Biochemist: The target is the general stress protein FMN-binding split barrel domain-containing protein from Sinirhodobacter populi.

Target sequence: MTTGGADLSAPFHVIRRQEDHPMNETDETLNRTLWGLVTSERTVMLSLNAADALPRPMTALIEPGTDEKVNPVAWFYAGQNDPLVTELRQSGAANAPAFFTFTSRDHHLFATVRGAIAVSDDAAIRKRFSTPEAMSWFPDPQEPPVLLRFDPADAEIWNADFSFVDGVKLLLGAKAEDTLAAKVAKIAY

Starting nanobody, numbered sequentially: QVQLVESGGGLVQAGDSLTLSCAASGRTIRSYVMGWFRQHPGKEREFVASILPGGSGTYYADSVKGRFTISRDDVKNMVYLQMNSLKPEDTAVYYCAAARIVKDYSNPEDYDYWGQGTQVTVSS

In silico complex, binder last:
């Protein structure tokens, strides 16, 4: 791929026309890979759709689902004065449109996940995710962090893994661009 | 696409209790804001109750607060409205509604998916 991006000219669109069609096995695999990597690597860039503030690095906290296919809810802690929290509270809205982006540490998987975000008072989730590591970012006991719930709506996932077959094609003289095409999944949750 | 089907309506006497159910299909409702609205004869739909994903945020119209309880079961993909101490003025068609993003929980225009409605009639 010589252009640096597989589909920069086409907007990612809502995958609503695929709601009545089961995800194919490739899309399911990429979706499980995304959430597994978000769970293990944790860092995403999170933003409200309508915020003046730029996306911010945030640690994603993921509860395992009972269904191995997907656990789409992500949780975040933010400071009381974080612009994202301030904007949510000032809006008075039940929730707000938001997104995060993710890049795996090995640079083989990339994703944008769109959804809705809200301030949460879920005590069970707070108890579950109040580890010493997480709380070290919020040392003032008079200003405990705000818990945020992110509910995914859809995602675009890019995977640039070489397969063994693709490697053999390169050794036999196949064009790199025909062989290195990224796999792209468009997920509706 | 989410499809919603209400059930549990009927004719009851003032003071009775009734539980409405909303069965969702097509997608899990786990990440949806769910609401109940009602429409009295000749009037616009009015807000009754709503519930955020996870169940931590619930909202009620003043006219039903303390009498009605909204709940959700994301495993069964169901939303419920428990209606206690029913009054003749609760007589209406009740609609279940859903959306992923709701800026104003009491505004019907913020909800994307709607059921067909179920009639509740409360006689004196």
């Amino acid at each position: 791929m010589t252009t640096g991006g597989a589909d920069l000219s086409a907007p990612f669109h809502v995958i609503r026309r695929q709601e009545d069609h089961p995800m194919n096995e490739t899309d399911e695999t990429l979706n499980r890979t995304l959430w597994g990597l978000v769970t293990s690597e944790r860092t995403v860039m999170l933003s409200l759709n309508a915020a003046d503030a730029l996306p911010r690095p945030m640690t994603a906290l993921i509860e395992p689902g009972t269904d191995e296919k997907v656990n789409p809810v992500a949780w975040f802690y933010a400071g009381q004065n974080d612009p994202l929290v301030t904007e949510l509270r000032q809006s008075g809205a039940a929730n707000a449109p938001a997104f995060f982006t993710f890049t795996s540490r090995d640079h083989h998987l990339f994703a944008t996940v769109r959804g809705a975000i809200a301030v949460s008072d879920d005590a069970a989730i707070r108890k579950r995710f109040s580890t010493p590591e997480a709380m070290s970012w919020f040392p003032d006991p008079q200003e405990p962090p705000v818990l945020l719930r992110f509910d995914p709506a859809d995602a675009e996932i890019w995977n640039a893994d070489f397969s063994f077959v693709d490697g053999v094609k390169l050794l036999l003289g196949a064009k790199a661009e025909d062989t290195l095409a990224a796999k792209v999944a468009k997920i509706a949750y | 696409q989410v499809q919603l089907v209400e059930s549990g309506g009927g004719l009851v006497q003032a003071g009775d209790s009734l539980t409405l159910s909303c069965a969702a299909s097509g997608r899990t409702i786990r990440s949806y804001v769910m609401g109940w609205f009602r429409q009295h004869p000749g009037k616009e739909r009015e807000f009754v109750a709503s519930i955020l994903p996870g169940g931590s945020g619930t909202y009620y119209a003043d006219s039903v607060k303390g009498r009605f309880t909204i709940s959700r079961d994301d495993v069964k993909n169901m939303v419920y409205l428990q209606m206690n101490s029913l009054k003749p003025e609760d007589t209406a068609v009740y609609y279940c509604a859903a959306a992923r993003i709701v800026k104003d929980y009491s505004n019907p225009e913020d909800y994307d998916y709607w059921g067909q409605g179920t009639q509740v009639t409360v006689s004196s």

Structural biologist: All structures and binding effects here are computed estimates that would need confirming by experiment.

Biochemist: In the binder, rate Ser31Ala/Ile101Pro: helps, hurts or neutral?

Structural biologist: Ser31 in CDR1 hydrogen-bonds to the target's Asp151, and Ile101 in CDR3 rests against the target's Pro97 and Ala116. The pair is predicted to hurt badly, leaving no reliable binding mode. Alanine lacks the hydroxyl and proline constrains the backbone, so either could be responsible.

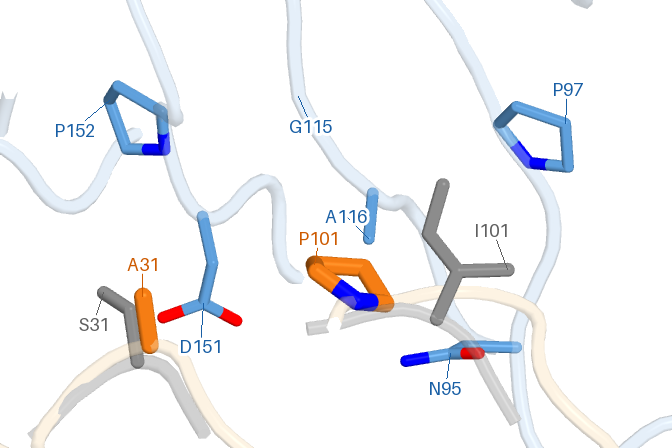
Ser31Ala/Ile101Pro overlaid on the starting pose near target Pro97, Ala116 and Asp151, with old side chains gray, new ones orange and target residues blue. The close-ups each come from a single predicted structure, whose polar contacts are dashed; the text counts only contacts that most of the models share.

Biochemist: What would you expect Ser31Ile/Pro53Phe to do to binding?

Structural biologist: Ser31 bonds to target Asp151, while Pro53 in CDR2 lies against target Arg149 and Asp151. The prediction is much weaker binding, with an uncertain placement. Two larger hydrophobic groups may suit this charged patch poorly, though their effects can't be separated.

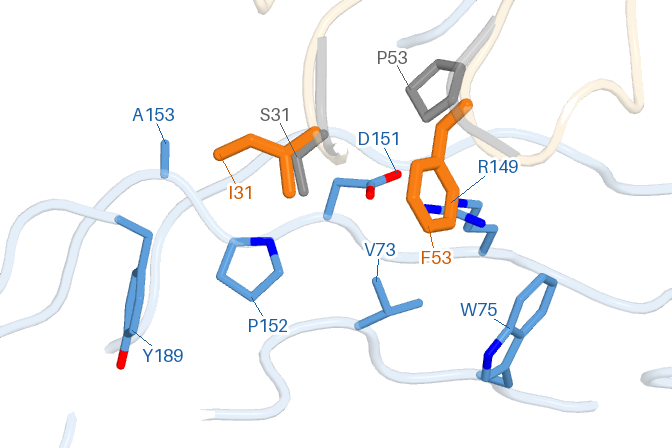
Ser31Ile/Pro53Phe overlaid on the starting pose near target Arg149 and Asp151.

Biochemist: Would Arg27Gly/Leu52Val/Arg100Lys count as affinity maturation?

Structural biologist: Arg27 in CDR1 leans on the target's Ala188 and Tyr189, and Leu52 in CDR2 grazes its Ala94. Arg100 in CDR3 hydrogen-bonds to the backbone of target Pro152 and Tyr189. No, predicted affinity erodes, and the docking is unreliable. Lysine keeps the charge but lacks arginine's branched array of donors, which may matter, as may the other two truncations.

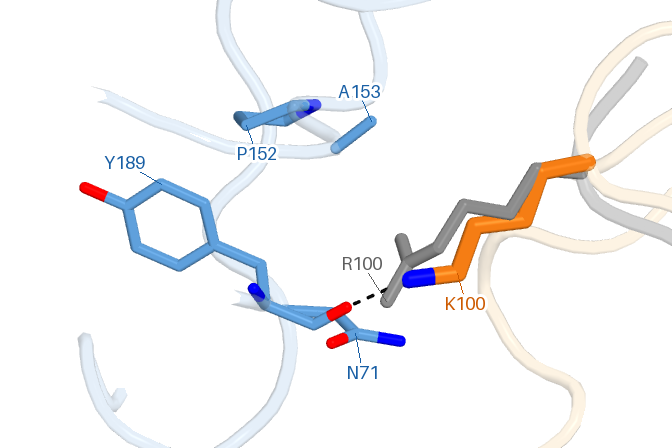
Arg100Lys beside target Pro152, Ala153 and Tyr189.

Biochemist: Say whether Asp104Asn hurts or helps.

Structural biologist: Asp104 in CDR3 has no lasting contact with the target. The mutation is predicted to do neither, so the starting design remains the current lead. Asn104 also stays clear, probably explaining why the charge matters little. Elsewhere, Arg27 gains a salt bridge to target Asp20 and Leu52 settles against target Ala94, without evident benefit.

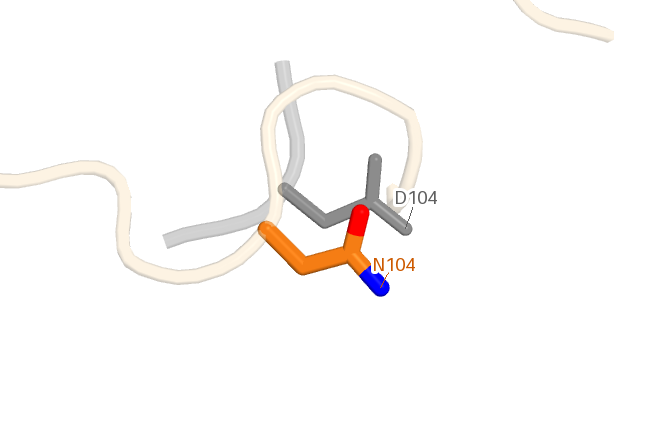
Asp104Asn, with no target residue close enough to draw.

Biochemist: Is Arg30Ser harmful or helpful?

Structural biologist: Arg30 in CDR1 hydrogen-bonds through its backbone to the target's Arg149, which puts like charges close together. The mutation is very harmful, according to the prediction, and the complex becomes ill-defined. The contacts don't explain this, since serine should keep the backbone bond and relieve the repulsion.

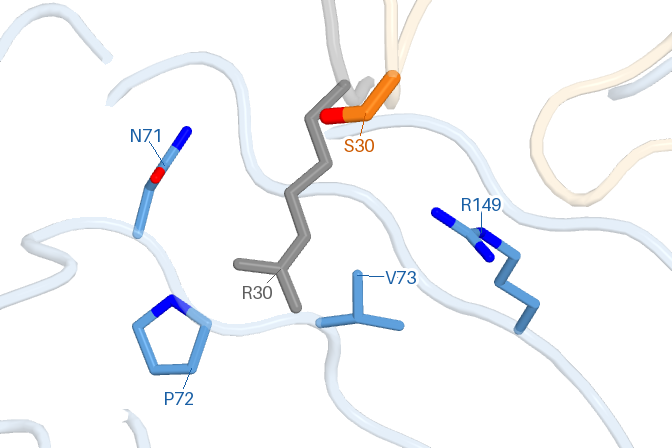
Arg30Ser near target Asn71, Val73 and Arg149.

Biochemist: What consequence does Ser31Tyr have for binding?

Structural biologist: It replaces the hydroxyl that bonds to target Asp151. Predicted binding becomes stronger, and this design becomes the current lead. Tyr31 gives up that bond but spreads across the target's Pro72, Val73, Asp151, Pro152 and Tyr189, while Arg27 lets go of target Ala188. The ring probably covers a largely nonpolar patch that serine cannot span.

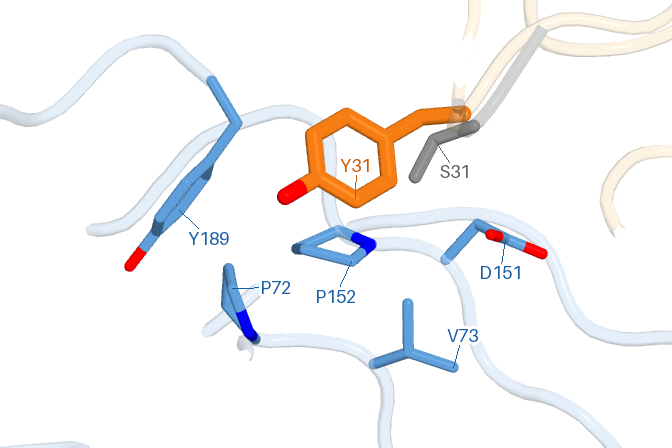
Ser31Tyr among target Pro72, Val73, Asp151, Pro152 and Tyr189.

Biochemist: On that background, how do you rate Ser56Gln?

Structural biologist: Ser56 in CDR2 hydrogen-bonds to the target's Asp121. The modelled change hurts greatly. Gln56 loses the bond and lies against target Asp122 instead. Glutamine is polar too, but is probably too long to place its donor where serine does.

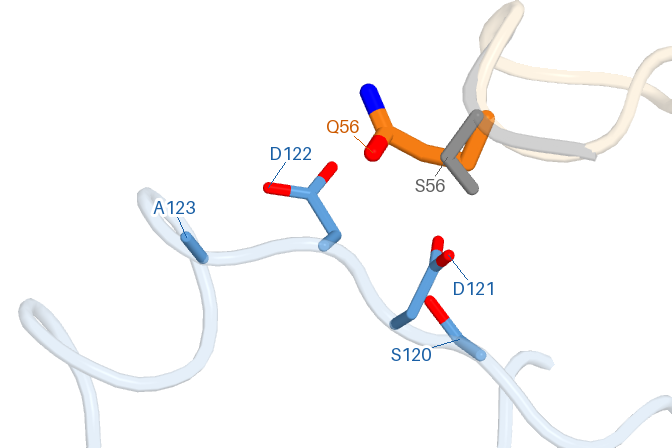
Ser56Gln near target Asp121 and Asp122.

Biochemist: What do you expect from Tyr31Arg/Val33Thr/Val102Ala?

Structural biologist: Tyr31 covers the patch around target Pro152, and Val33 in CDR1 brushes target Asn95. Val102 in CDR3 pairs its backbone with the target's Ala94 and Asn95. I expect far weaker binding, as no dependable complex emerges. Losing the ring is a plausible cause, and alanine may also favor the extended backbone less than valine does.

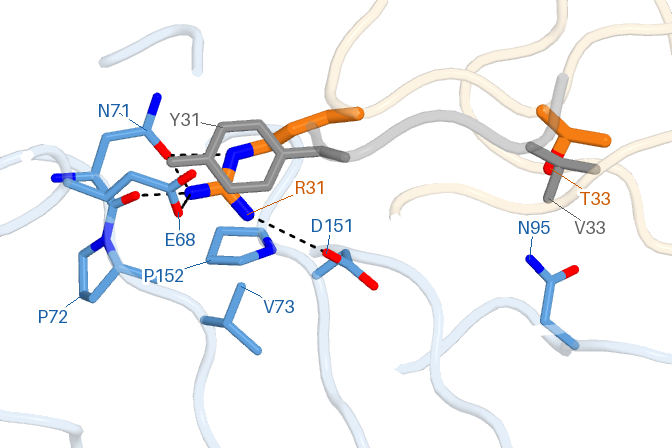
Tyr31Arg/Val33Thr near target Pro72, Asn95, Asp151 and Pro152.

Biochemist: Does Arg30Ala/Val102Leu mature affinity?

Structural biologist: In the current lead, Arg30 hydrogen-bonds to target Asn71 and still sits near target Arg149, while Val102 supplies that backbone pairing. No, computed affinity falls sharply, and the binder's position is unresolved. Alanine cannot make the side-chain bond and leucine may disturb the pairing, but neither is tested alone.

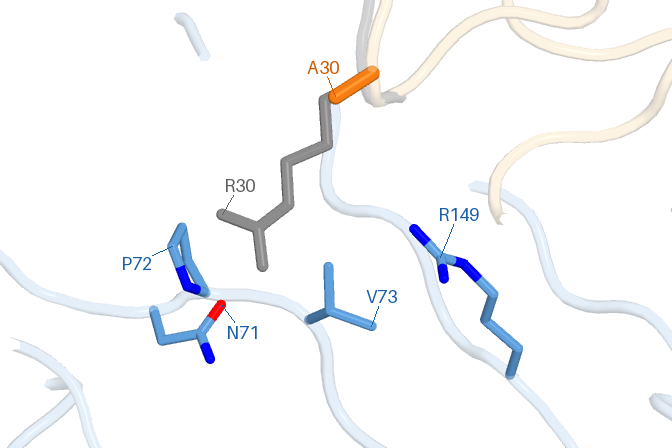
Arg30Ala overlaid on the current lead's pose near target Asn71 and Arg149.

Biochemist: Does Leu52Ser/Ser56Ala hurt or help?

Structural biologist: Leu52 just reaches target Ala94, and Ser56 bonds to target Asp121. The pair is predicted to hurt severely, with no trustworthy fit. Like glutamine, alanine would forfeit the Asp121 bond, although shrinking Leu52 could also unsettle CDR2.

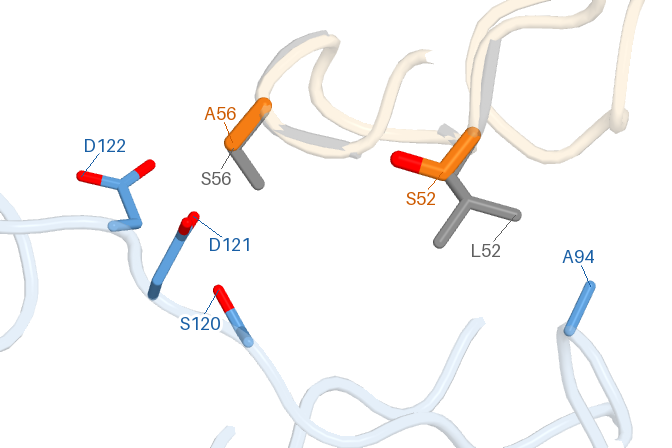
Leu52Ser/Ser56Ala overlaid on the current lead's pose near target Ala94 and Asp121.

Biochemist: Is Tyr31Asn harmful or helpful?

Structural biologist: The tyrosine lies across the target's Pro72, Val73, Asp151, Pro152 and Tyr189. Replacing it looks very harmful in the model, which no longer places the binder convincingly. As the only mutation, it shows how much depends on this position, probably because a short amide cannot cover the same surface.

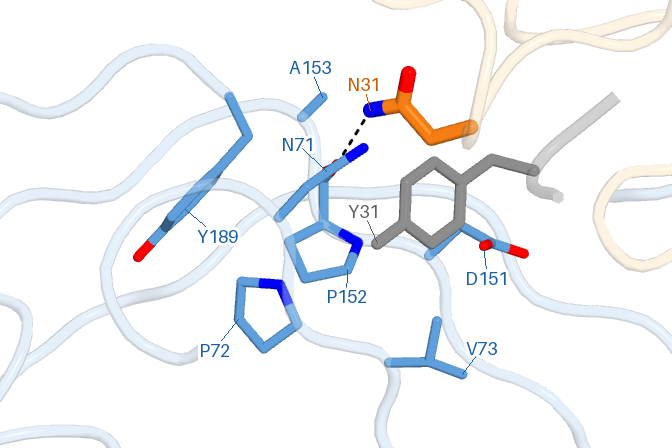
Tyr31Asn near target Pro72, Asp151, Pro152 and Tyr189.

Biochemist: What follows from Tyr31Thr/Gly57Met/Ile101Phe?

Structural biologist: Tyr31 occupies that same patch, Gly57 in CDR2 makes no persistent contact, and Ile101 meets target Pro97 and Ala116. Predicted binding becomes much weaker, without a well-defined complex. Threonine's small size is a likely cause, but the combination says little about the other two mutations.

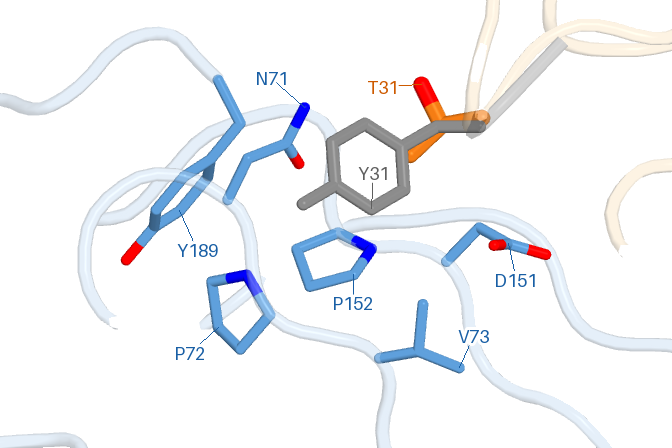
Tyr31Thr near target Pro72, Val73, Pro152 and Tyr189.

Biochemist: Rate Tyr31Asn/Pro53Gly/Gly54Ser.

Structural biologist: Tyr31 and Pro53 both contact target Asp151, and Gly54 in CDR2 skims target Arg149. The set is predicted to hurt greatly. Asn31 hydrogen-bonds to Asp151 and Ser54 to Arg149, which Gly53 only grazes. These exposed bonds, competing with water, apparently cannot repay the lost packing, and glycine may loosen the loop.

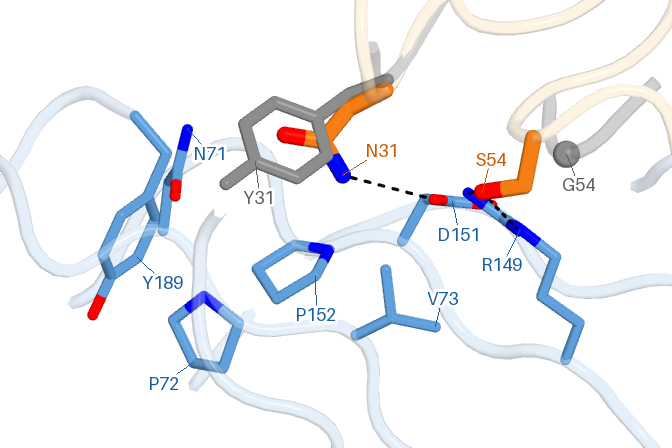
Tyr31Asn/Gly54Ser near target Arg149, Asp151 and Pro152.

Biochemist: What should Tyr31Thr/Ile101Phe/Asp104Asn do to binding strength?

Structural biologist: Tyr31 covers the surface around target Pro152, Ile101 touches target Pro97 and Ala116, and Asp104 is free. The prediction is a large weakening, with the docking in doubt. Threonine again removes the ring, which could mask anything the CDR3 mutations contribute.

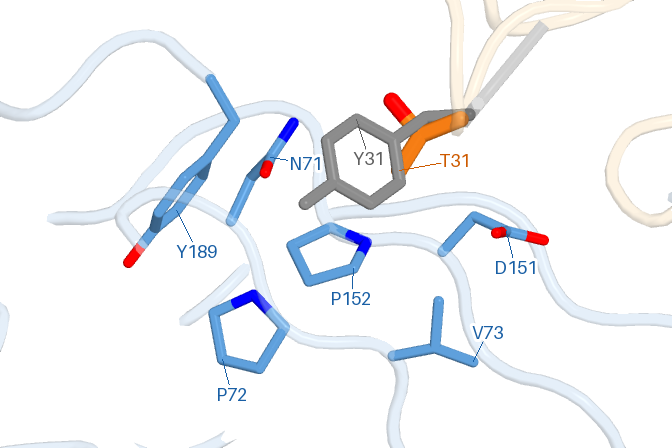
Tyr31Thr beside target Asn71, Pro72, Asp151 and Tyr189.

Biochemist: Would Ile101Phe/Asp104Asn be affinity-maturing?

Structural biologist: The same CDR3 residues change, one against target Pro97 and Ala116 and one out of contact. Yes, predicted affinity matures, and this becomes the current lead. Phe101 keeps both contacts and adds target Gly115, Asn104 stays free, and Arg30 gains a bond to the backbone of target Pro64.

A flat ring plausibly suits these small target residues. Asp104Asn was neutral earlier, which points toward phenylalanine, though it is never tested alone. The comparison also pins the previous design's loss on Tyr31Thr.

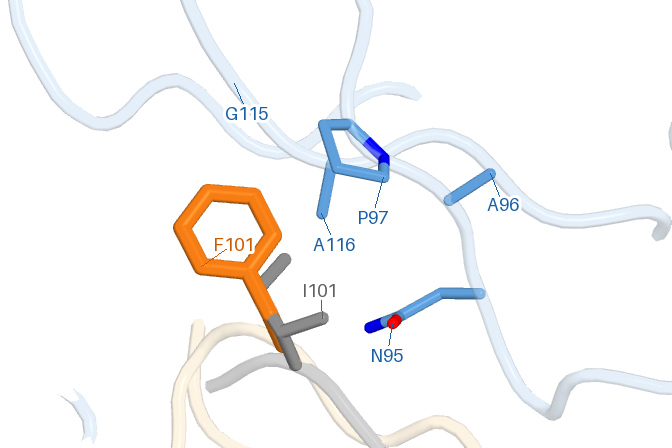
Ile101Phe against target Pro97, Gly115 and Ala116.

Biochemist: Say whether Tyr31Asn/Gly54Ser/Ser56Ala hurts or helps.

Structural biologist: Tyr31 now adds hydrogen bonds to the backbone of target Asn71 and Pro72 to its packing. Gly54 skims target Arg149, and Ser56 only brushes target Ser120 and Asp121. The computed effect is very damaging, leaving no credible binding mode. Tyr31Asn could suffice, given its earlier effect alone.

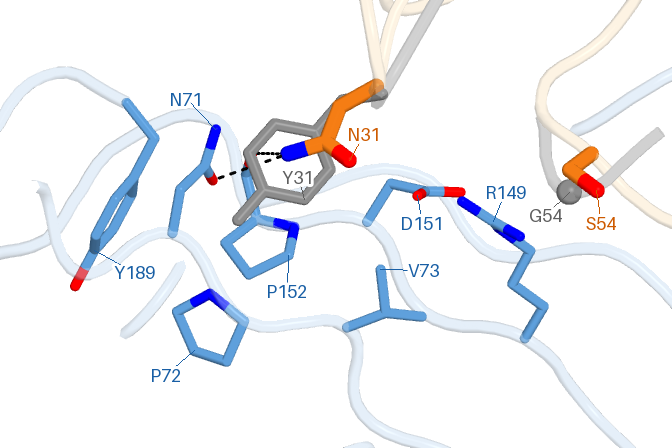
Tyr31Asn/Gly54Ser near target Asn71, Pro72 and Arg149.

Biochemist: Is Arg30Ser/Gly57Met/Tyr59Phe harmful or helpful?

Structural biologist: Arg30 now forms a salt bridge with target Glu63, bonds to the backbone of target Pro64 and Asn71, and rests on target Val73, still near target Arg149. Gly57 and Tyr59 in CDR2 have no steady partners. The set is predicted to be helpful, and it becomes the current lead.

The binder shifts. Ser30 only grazes target Asn71 and Arg149, Met57 lies against target Ser120 and Asp121, and Phe59 brushes target Ala93. Val102 loses its backbone bond to target Ala94, but Tyr105 in CDR3 gains one to target Gly92 and packs against Gly92 and Ala93. These new contacts may outweigh arginine's loss. No single mutation earns the credit, and Arg30Ser alone was damaging in the starting design, so context evidently matters.

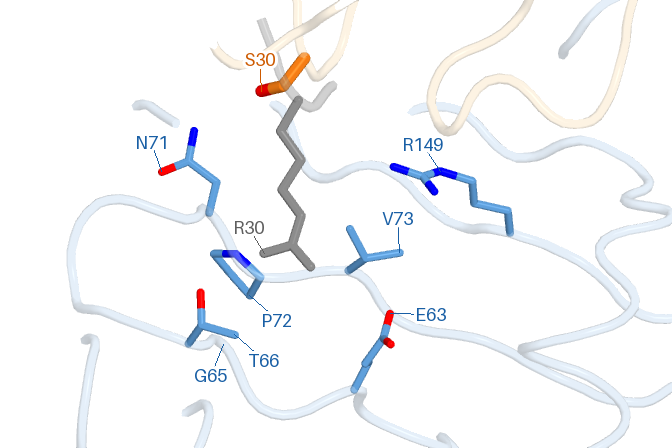
Arg30Ser near target Glu63, Asn71, Val73 and Arg149.

Biochemist: Which design is best overall?

Structural biologist: That one, carrying Arg30Ser/Ser31Tyr/Gly57Met/Tyr59Phe/Ile101Phe/Asp104Asn. It is predicted to bind far better than the start, and its interface is modelled with confidence.

Final sequence: QVQLVESGGGLVQAGDSLTLSCAASGRTISYYVMGWFRQHPGKEREFVASILPGGSMTFYADSVKGRFTISRDDVKNMVYLQMNSLKPEDTAVYYCAAARFVKNYSNPEDYDYWGQGTQVTVSS

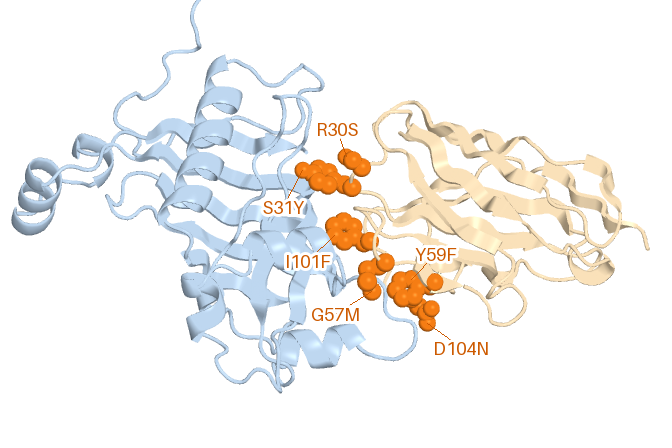
The final complex, with the target pale blue, the binder pale orange and side chains that differ from the start as orange spheres.

Biochemist: What does this target want from a binder?

Structural biologist: The predictions most clearly favor tyrosine at binder position 31, covering the target's Asn71, Asp151, Pro152 and Tyr189 and bonding to its Pro72 backbone. They also favor a CDR3 running along the target's loop from Gly92 to Asn95, held by backbone bonds from Arg100, Val102, Lys103 and Tyr105. Arg100's side chain bonds to the backbone of target Pro152 and Tyr189, and an aromatic ring at 101 appears to suit target Pro97, Gly115, Ala116 and Ala153.

In CDR2, they favor a short hydroxyl at 56 for target Asp121. The best design also has Leu52 on target Ala94, Pro53 on target Asp151 and Met57 beside target Ser120, though their separate contributions are unknown.

They argue against asparagine or threonine at 31, glutamine at 56, and trading broad packing for exposed hydrogen bonds. Shortening Arg30 is favored only together with the mutations at 57 and 59.